# Mutations at the Interface of a Minibinder for an Enterobacterial 5'-Nucleotidase

## The target and its binding site

The target is a 5'-nucleotidase from Enterobacteriaceae, an enzyme of the family that removes phosphate from nucleoside 5'-monophosphates; the chain studied here may be a single domain of it. The binder is an 84-residue minibinder. Structures and binding outcomes alike are computed, and none has been measured in the laboratory.

Target sequence: MAQKYLQRILLVNDDGIDAPGIKLLERVAKQLADEVWVVAPATDKSGVANSVSLREPVRVEQRAERRYAVHGTPADCVTMAVRQLMKECPPQLILSGINNGSNIGFETFLSGTVGAAITGLLLGVPSVALSQDKRPEDAVNWRTADAFCLPVLESFISRRVSTEC

Starting binder sequence: HEEEGAPTFLYIKAYASDGLNEIEISLNGKSLTVRIFTEGPEEEEEEEEEEEAVLRAEAEGDEEELRRRFRELLREFFERLEEQ

Predicted complex (target, then binder):
């Protein structure tokens, strides 16, 4: 009965499939959708090593159910997910982030995090890019994201869904 | 928390077919600041971008109280977009 807002959310990021920001987003997304897919760059280490030409087909490794590591850019993750992995049941919302780095407001537009969201929109899927701006010398602090990601996303989803007929 | 001036910012860019919404959320201790911007898929403006916040709000309290006020703020913002 207490159905989620959506059926399927796609998560991507720039920091890599094992990054803490996308794990936080996953916890949030599970409150918003029945299915949460994680498709993110395989930057955590040994993936497949060697510099195979990126001009070739993008390589994808399934790490678990609905969890794929992609040997490519954040935009490649979105494209691969929407056009291939989830083509039978496309995502209704794409969340890109949470990027954790020395972003300065404006730099968010130029990052792979924003690029993935823009790619999602171009493929016809509402998309949200999220970034956290934090001094690199301090321990990572997720309080703002923990407190406010859910209400922001609920508001965005409600606006998109509330357009009845 | 001693030498404050180390706020934690969360930036959100929401892309939908009807435009872009940008939300900046800053939490510093128990002080919350929220700025919401609305712009079409246009070019940016020169350097005077700060004058474009459509909504600005500040509040103080513990996280639970701040989250509640934030939800109210967002509800008001989107209602205005549809009504006015």
């Amino acid at each position: 009965m207490a159905q989620k807002y959506l059926q399927r959310i796609l998560l991507v990021n720039d920091d890599g499939i094992d990054a803490p920001g996308i794990k936080l987003l996953e916890r949030v997304a599970k409150q918003l959708a029945d299915e949460v897919w994680v498709v993110a760059p395989a930057t955590d280490k040994s993936g497949v090593a060697n510099s195979v030409s990126l001009r070739e087909p993008v390589r994808v490794e399934q790490r678990a159910e609905r969890r794929y590591a992609v040997h490519g850019t954040p935009a490649d993750c979105v494209t691969m997910a929407v056009r291939q992995l989830m083509k039978e049941c496309p995502p209704q919302l794409i969340l890109s982030g949470i990027n954790n780095g020395s972003n300065i407001g404006f730099e968010t537009f130029l990052s792979g995090t924003v690029g993935a969201a823009i790619t999602g929109l171009l493929l016809g899927v509402p998309s949200v890019a999220l970034s956290q701006d934090k001094r690199p010398e301090d321990a990572v602090n997720w309080r703002t994201a923990d407190a406010f990601c859910l209400p922001v996303l609920e508001s965005f989803i409600s606006r998109r869904v509330s357009t009845e007929c | 928390h001693e030498e404050e001036g180390a706020p934690t910012f969360l930036y959100i860019k929401a892309y939908a077919s009807d435009g872009l919404n940008e939300i900046e959320i800053s939490l510093n201790g128990k002080s919350l600041t929220v700025r919401i911007f609305t712009e079409g898929p246009e070019e940016e403006e020169e350097e005077e971008e700060e004058e474009e916040a459509v909504l600005r709000a500040e509040a103080e309290g513990d996280e639970e109280e701040l989250r509640r006020r934030f939800r109210e703020l967002l509800r008001e913002f989107f209602e205005r977009l549809e009504e006015q």

The site on the target combines three kinds of surface. A strand from Ser127 to Asp133 offers its backbone edge. Helical residues supply hydrophobic patches, one around Val114, Ala117, Ile118 and Leu121, another around Phe148, Pro151 and Val152. Polar and charged groups, among them Arg143, Glu154, Arg159 and Arg160, lie between and beyond them. In the starting design, the binder's first strand pairs with the target strand through Phe9, Tyr11, Lys13 and Tyr15, while its second strand and its helix cover the target's helical surface. This design is the first reference, and each candidate below is compared with the best design so far.

## Glutamate in place of Phe70

Benchmarked against the reference, the candidate with glutamate in place of Phe70 is predicted to rank far lower for binding. The reference stays as it is. Phe70 lies on the binder's helix, where its ring rests against the target's Phe148, Pro151 and Val152. With glutamate, the model finds no pose reliable enough to show what replaces those contacts. The likely reason is charge: a carboxylate is poorly suited to a hydrophobic patch that an aromatic ring covers well.

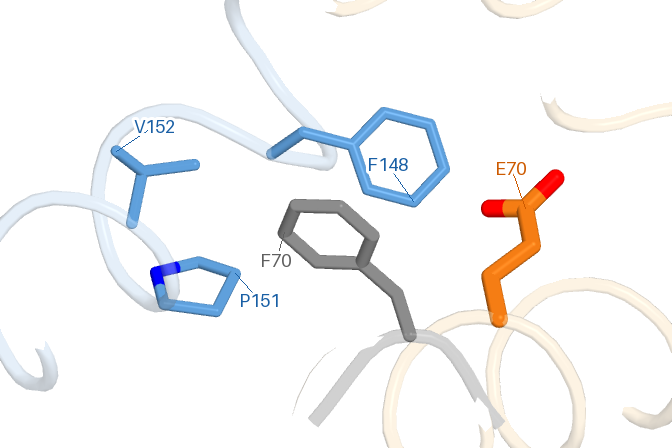
Glutamate in place of Phe70, laid onto the earlier design's pose, with the old side chain in gray, the new one in orange and the target's Phe148, Pro151 and Val152 in blue. Only one of the repeated predictions is pictured each time, with dashes for its possible hydrogen bonds; only those that persist from model to model count as bonds in the text.

## Valine in place of Ile25 and serine in place of Leu27

In silico, valine in place of Ile25 together with serine in place of Leu27 should raise affinity for the target by a large margin. This candidate becomes the reference. Both residues sit on the binder's second strand. Val25 keeps the contacts of Ile25 with the target's Thr144 and Phe148. Leu27 touches Arg143, Thr144 and Phe148; Ser27 stays against Phe148, and its backbone hydrogen-bonds to Thr144. Elsewhere, the binder's Thr8 gains a hydrogen bond to Thr144, and its Asp18 forms a salt bridge with the target's Arg160. A smaller, more polar side chain at position 27 may suit this mixed surface better, but the two mutations arrive together and their shares cannot be separated.

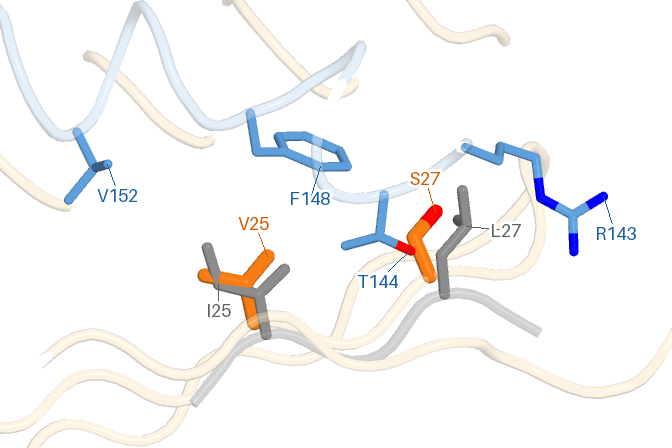
Valine in place of Ile25 and serine in place of Leu27, with the target's Arg143, Thr144, Phe148 and Val152.

## Serine in place of Gly29

Serine in place of Gly29 severely weakens predicted binding, and the reference is retained. Gly29 belongs to a binder loop and makes only marginal contact with the target's Arg143. The candidate yields no dependable pose, so its new contacts cannot be read. The old contact is too slight to explain so large a loss; perhaps the loop has no room for even a small side chain.

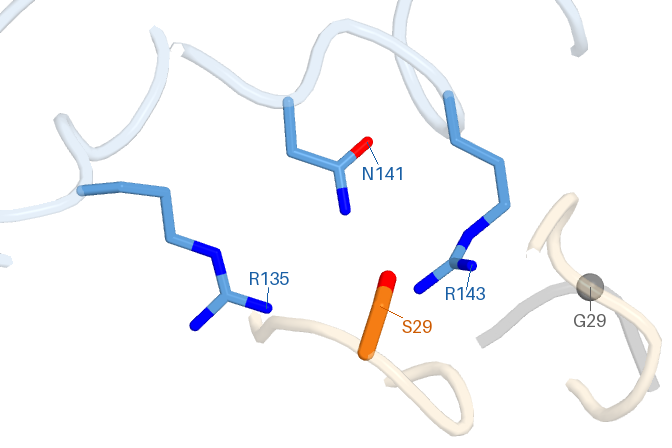
Serine in place of Gly29, laid onto the earlier design's pose, with the target's Arg135, Asn141 and Arg143.

## Lysine in place of Gly29

As for lysine in place of Gly29, the binder ends up binding far worse by prediction, and the reference does not change. The starting point is the same loop glycine beside the target's Arg143, and again no trustworthy pose emerges. Lysine is long and positively charged where serine is small and neutral. Since both fail, the shared feature, a side chain where glycine has none, is a more economical explanation than charge.

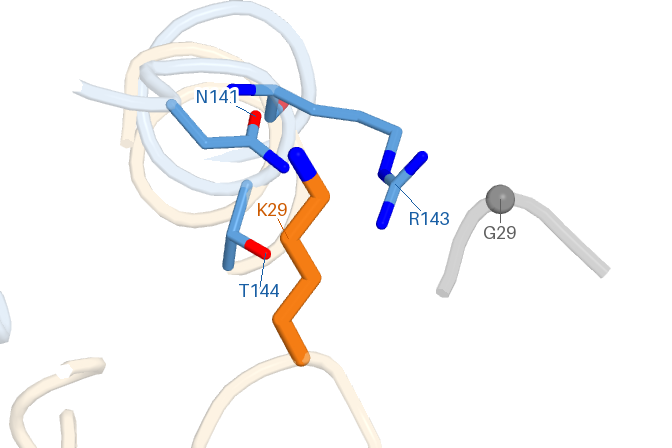
Lysine in place of Gly29, laid onto the earlier design's pose, with the target's Asn141, Arg143 and Thr144.

## Proline in place of Glu22 and valine in place of Phe78

The predicted affinity for the target decreases sharply in the candidate with proline in place of Glu22 and valine in place of Phe78. The reference is kept. Glu22, on the binder's second strand, lies against the target's Phe106. Phe78, on the helix, packs against Ser155, Arg159 and Arg160, and its backbone hydrogen-bonds to Arg159. Neither replacement has a confidently placed contact. Valine offers much less surface than phenylalanine, which may contribute, but proline can also disturb a strand, and the pair does not show which mutation matters more.

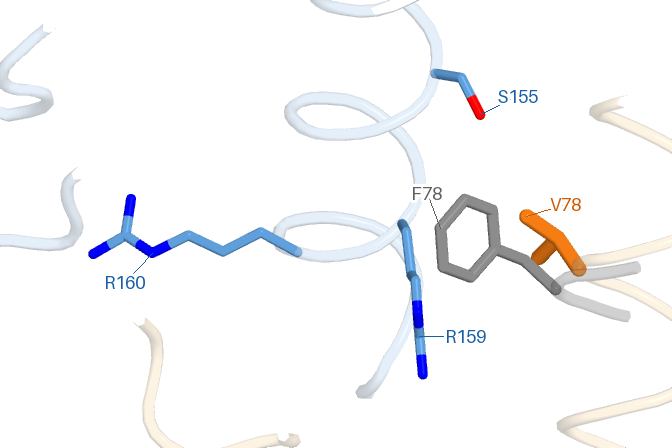
Valine in place of Phe78, with the target's Ser155, Arg159 and Arg160.

## Arginine in place of Glu24

Benchmarked against the reference, the candidate with arginine in place of Glu24 is predicted to rank lower for binding, so it is not carried forward. Glu24 is on the binder's second strand and packs against the target's Phe106. Arg24 holds no lasting contact with the target, and the binder's Lys13 also loses its contact with Phe109. The lost packing is the probable cause, since the longer side chain brings nothing visible in return.

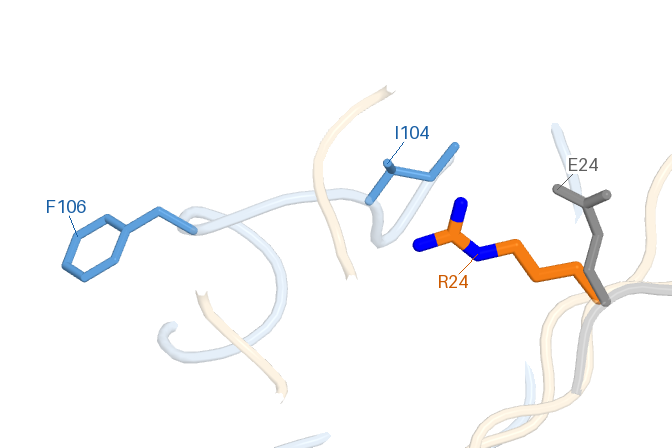
Arginine in place of Glu24, with the target's Ile104 and Phe106.

## Leucine in place of Ala6 and arginine in place of Ala14

In silico, leucine in place of Ala6 combined with arginine in place of Ala14 should lower affinity for the target, and the reference remains. Ala6, in a binder loop, has only a fleeting contact with the target's Arg135; the backbone of Leu6 hydrogen-bonds to that residue. On the first strand, Ala14 and Arg14 both pack against Phe156. The binder's Tyr11 gains a hydrogen bond to Asp133, but its Thr8 gives up the one to Thr144, and its Lys13 leaves Phe109. The large, charged arginine may be a poor replacement for a small alanine, although the paired mutations leave this unproven.

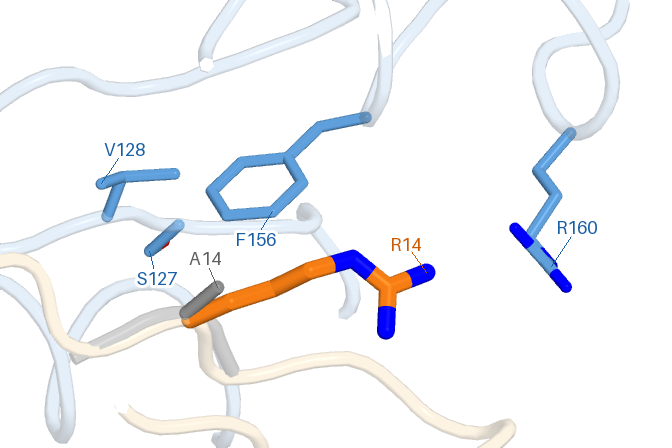
Arginine in place of Ala14, with the target's Ser127, Val128, Phe156 and Arg160.

## Tryptophan in place of Lys13 and glutamine in place of Tyr15

Tryptophan in place of Lys13 with glutamine in place of Tyr15 greatly weakens predicted binding. The reference is unchanged. Both positions lie on the binder's first strand. Trp13 keeps the backbone pairing with the target's Ala129 and spreads over Phe109, Val114, Ala117, Ile118 and Leu121. Tyr15 covers Ala117, Ile118 and Leu121 and pairs with the backbone of Ser127; Gln15 keeps only Leu121. The new tryptophan contacts evidently do not compensate in the prediction. Loss of the tyrosine's aromatic surface is a plausible reason, but the two effects are not isolated.

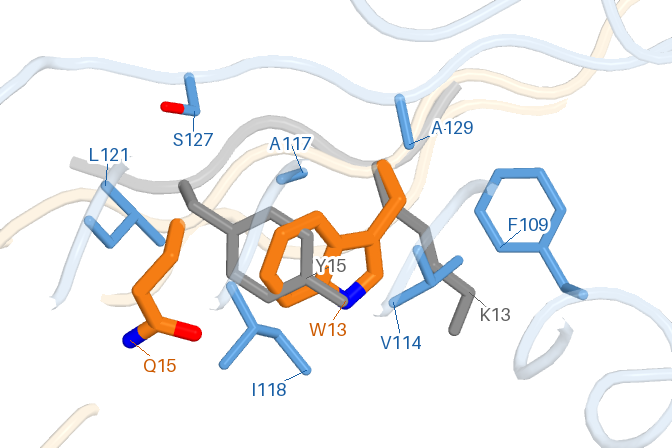
Tryptophan in place of Lys13 and glutamine in place of Tyr15, with the target's Phe109, Val114, Ala117, Ile118, Leu121, Ser127 and Ala129.

## Glutamine in place of Tyr15 and tryptophan in place of Phe78

As for glutamine in place of Tyr15 with tryptophan in place of Phe78, the binder ends up with far worse predicted binding, and the reference stands. Gln15 again touches only Leu121 of the target's hydrophobic patch, though here the backbone pairing with Ser127 survives. On the helix, Trp78 hydrogen-bonds to Ser155 and packs against Phe156, Arg159 and Arg160, so that end of the interface remains occupied. The shrunken contact at position 15 is the clearer deficit, and it recurs from the previous candidate, but in each case a second mutation is present.

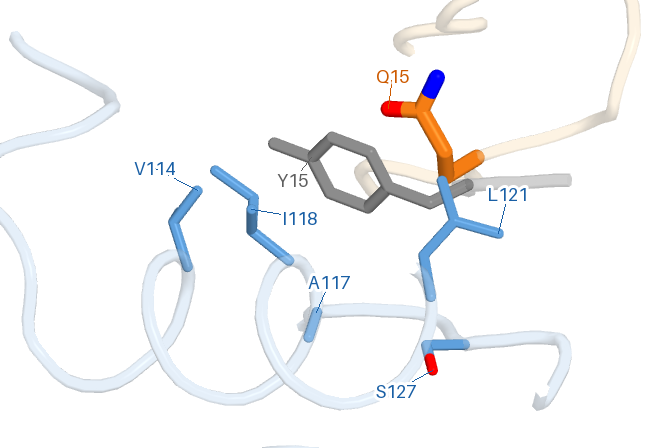
Glutamine in place of Tyr15, with the target's Val114, Ala117, Ile118, Leu121 and Ser127.

## Aspartate in place of Glu3

The predicted affinity for the target is maintained in the candidate with aspartate in place of Glu3. With no gain, the reference is left as it was. Position 3 lies in a loop near the start of the binder, and neither side chain makes a stable contact with the target. The mutation preserves the negative charge and shortens the side chain slightly, so little change is to be expected.

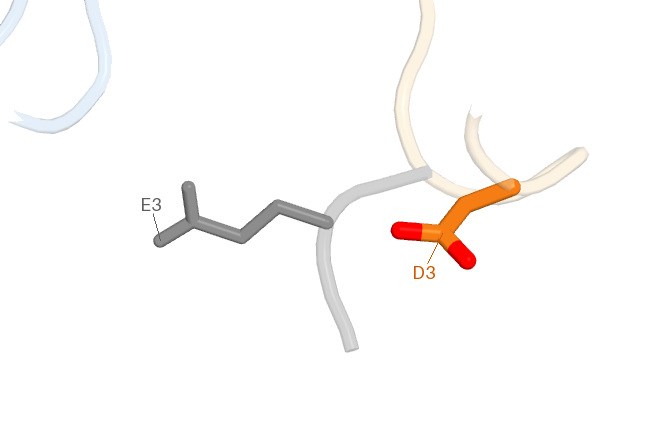
Aspartate in place of Glu3, with the old binder laid onto the new pose and no target residue close enough to be drawn.

## Methionine in place of Tyr11

Benchmarked against the reference, the candidate with methionine in place of Tyr11 is predicted to rank lower for binding and is set aside. Tyr11 is on the binder's first strand, packed against the target's Ile104, Gly105, Phe106 and Phe109. Met11 retains the backbone pairing with Ser131 but, of those four neighbors, touches only Phe106. Methionine is hydrophobic too, so the loss probably reflects the missing aromatic surface.

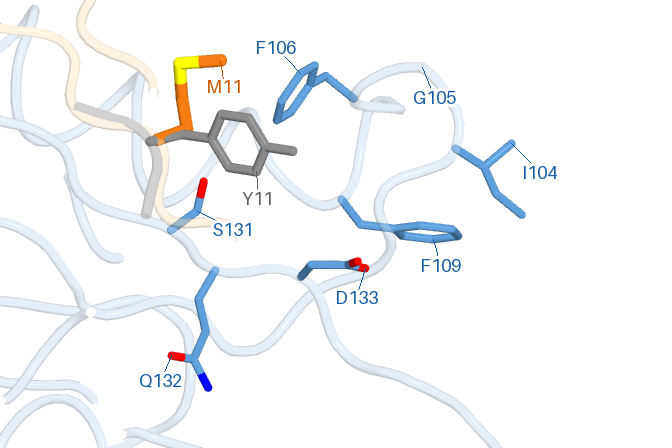
Methionine in place of Tyr11, with the target's Ile104, Gly105, Phe106, Phe109, Ser131, Gln132 and Asp133.

## Lysine in place of Glu24

In silico, lysine in place of Glu24 should lower affinity for the target, and the reference persists. Glu24 packs against the target's Phe106, whereas Lys24 finds no stable partner. Arginine at this position behaves the same way, which suggests that a long, positively charged side chain does not settle against this part of the target.

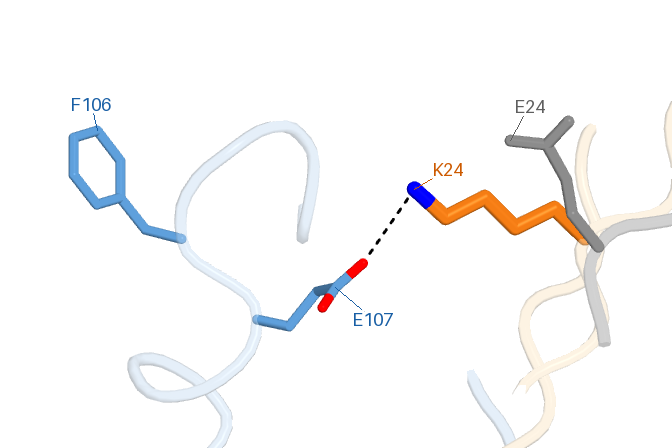
Lysine in place of Glu24, with the target's Phe106 and Glu107.

## Leucine in place of Ile23 and methionine in place of Leu74

Leucine in place of Ile23 with methionine in place of Leu74 weakens predicted binding, so the reference holds. Ile23, on the binder's second strand, makes slight contact with the target's Phe106 and Val152; Leu23 keeps only the former. On the helix, Leu74 packs against Val152 and Ser155, while Met74 keeps Ser155 alone. The binder's Arg67 also loses Pro151. Reduced hydrophobic contact with Val152 is a reasonable explanation, shared between two mutations that cannot be told apart.

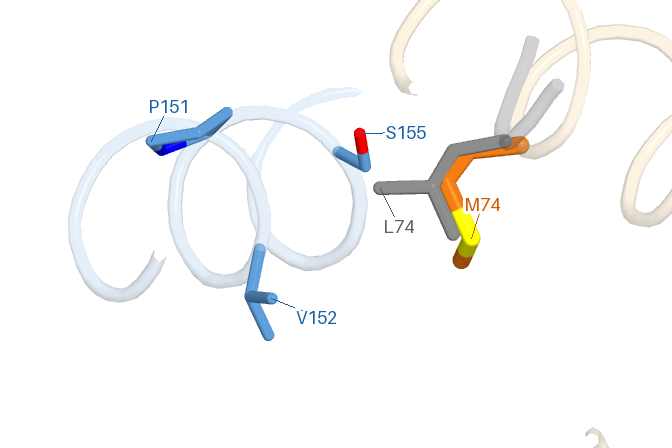
Methionine in place of Leu74, with the target's Pro151, Val152 and Ser155.

## Valine in place of Ser27

As for valine in place of Ser27, the binder ends up binding far worse by prediction, and the reference is not replaced. In the reference, Ser27 packs against the target's Phe148 while its backbone hydrogen-bonds to Thr144. Val27 has no enduring contact, and the binder as a whole adopts a different pose. Serine and valine are similar in size, so polarity is the likelier difference, though the contacts do not reveal how it shifts the pose.

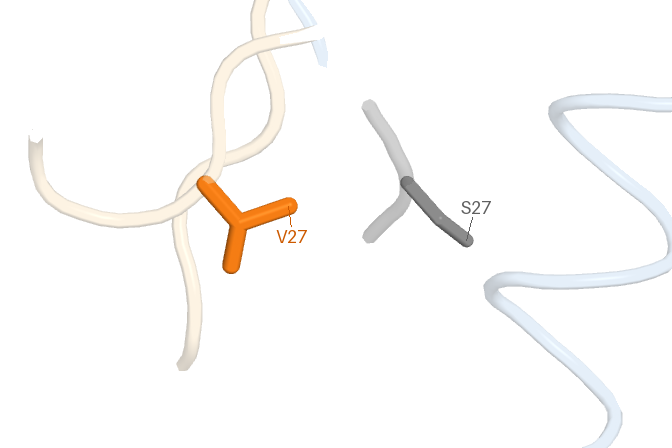
Valine in place of Ser27, with the old binder laid onto the new pose and no target residue close enough to be drawn.

## Tyrosine in place of Phe78

The predicted affinity for the target increases in the candidate with tyrosine in place of Phe78, which becomes the new reference. Tyr78 packs against the same target residues as Phe78: Ser155, Arg159 and Arg160. The backbone hydrogen bond to Arg159 is no longer seen, so the contacts alone do not explain the gain. Tyrosine keeps the aromatic ring and adds a hydroxyl, and this extra polarity may suit a neighborhood of serine and arginines.

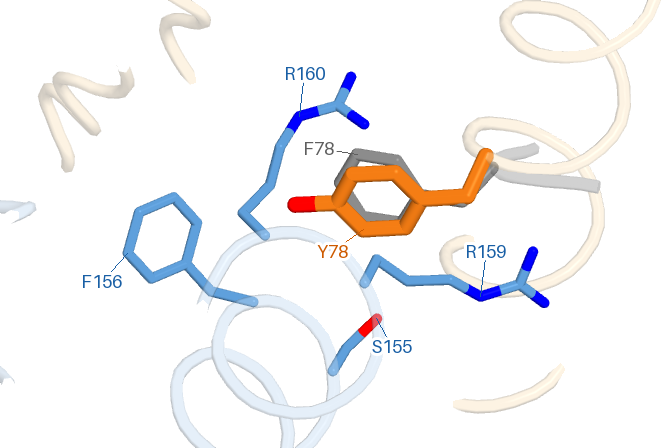
Tyrosine in place of Phe78, with the target's Ser155, Phe156, Arg159 and Arg160.

## Phenylalanine in place of Glu63

Benchmarked against the reference, the candidate with phenylalanine in place of Glu63 is predicted to rank far lower for binding, and the reference is preserved. Glu63 sits on the binder's helix against the target's Ala147. Phe63 leaves that residue and packs against Arg143 instead. Replacing a charged side chain with a bulky hydrophobic one may be unfavorable here, but the change in contacts looks too small to account for the whole effect.

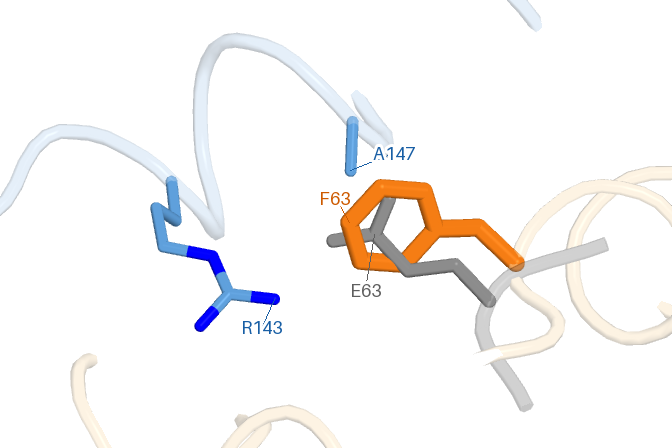
Phenylalanine in place of Glu63, with the target's Arg143 and Ala147.

## The final design

The best design overall carries valine at position 25, serine at position 27 and tyrosine at position 78. It is predicted to bind far better than the starting design, with a confidently modelled interface.

Final binder sequence: HEEEGAPTFLYIKAYASDGLNEIEVSSNGKSLTVRIFTEGPEEEEEEEEEEEAVLRAEAEGDEEELRRRFRELLREFYERLEEQ

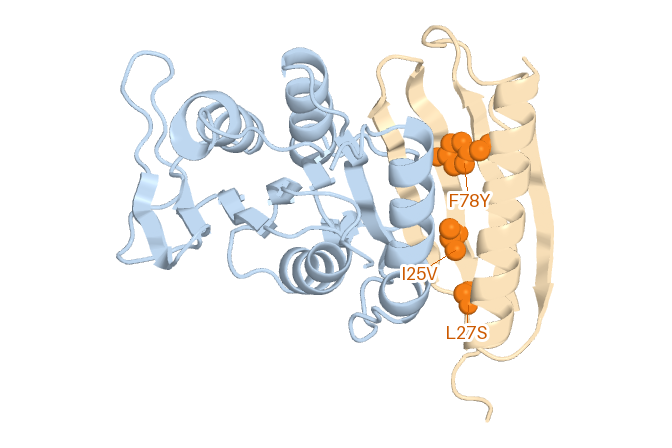
The whole final complex, with the target in pale blue, the binder in pale orange and the side chains that differ from the start as orange spheres.

## What this target wants from a binder

The predictions favor a binder whose first strand pairs with the target's strand from Ser127 to Asp133 and presents aromatic side chains beside it. Tyrosine at position 11 is preferred to methionine. Tyrosine at position 15 covers Ala117, Ile118 and Leu121, and both candidates with glutamine there fare far worse, though each carries a second mutation.

On the helix, position 70 calls for a hydrophobic side chain against Phe148, Pro151 and Val152, and a negative charge there is to be avoided. Leucine at position 74 appears to serve the same surface, with less certainty because it is tested only in a pair. Position 78 favors an aromatic ring with a hydroxyl, near Ser155, Arg159 and Arg160. Position 63 favors glutamate over phenylalanine.

On the second strand, serine is strongly preferred to valine at position 27, and glutamate to either arginine or lysine at position 24. Valine at position 25 is compatible with the best design, but its own contribution is unknown. Glycine at position 29 is best left alone, since both replacements are predicted to be very costly. Position 3, remote from the target, tolerates the one conservative change tried. The general lesson is to match each side chain to its surroundings: hydrophobic surface over the target's nonpolar patches, polarity where serine, threonine and arginine gather, and no added bulk in the tight loop.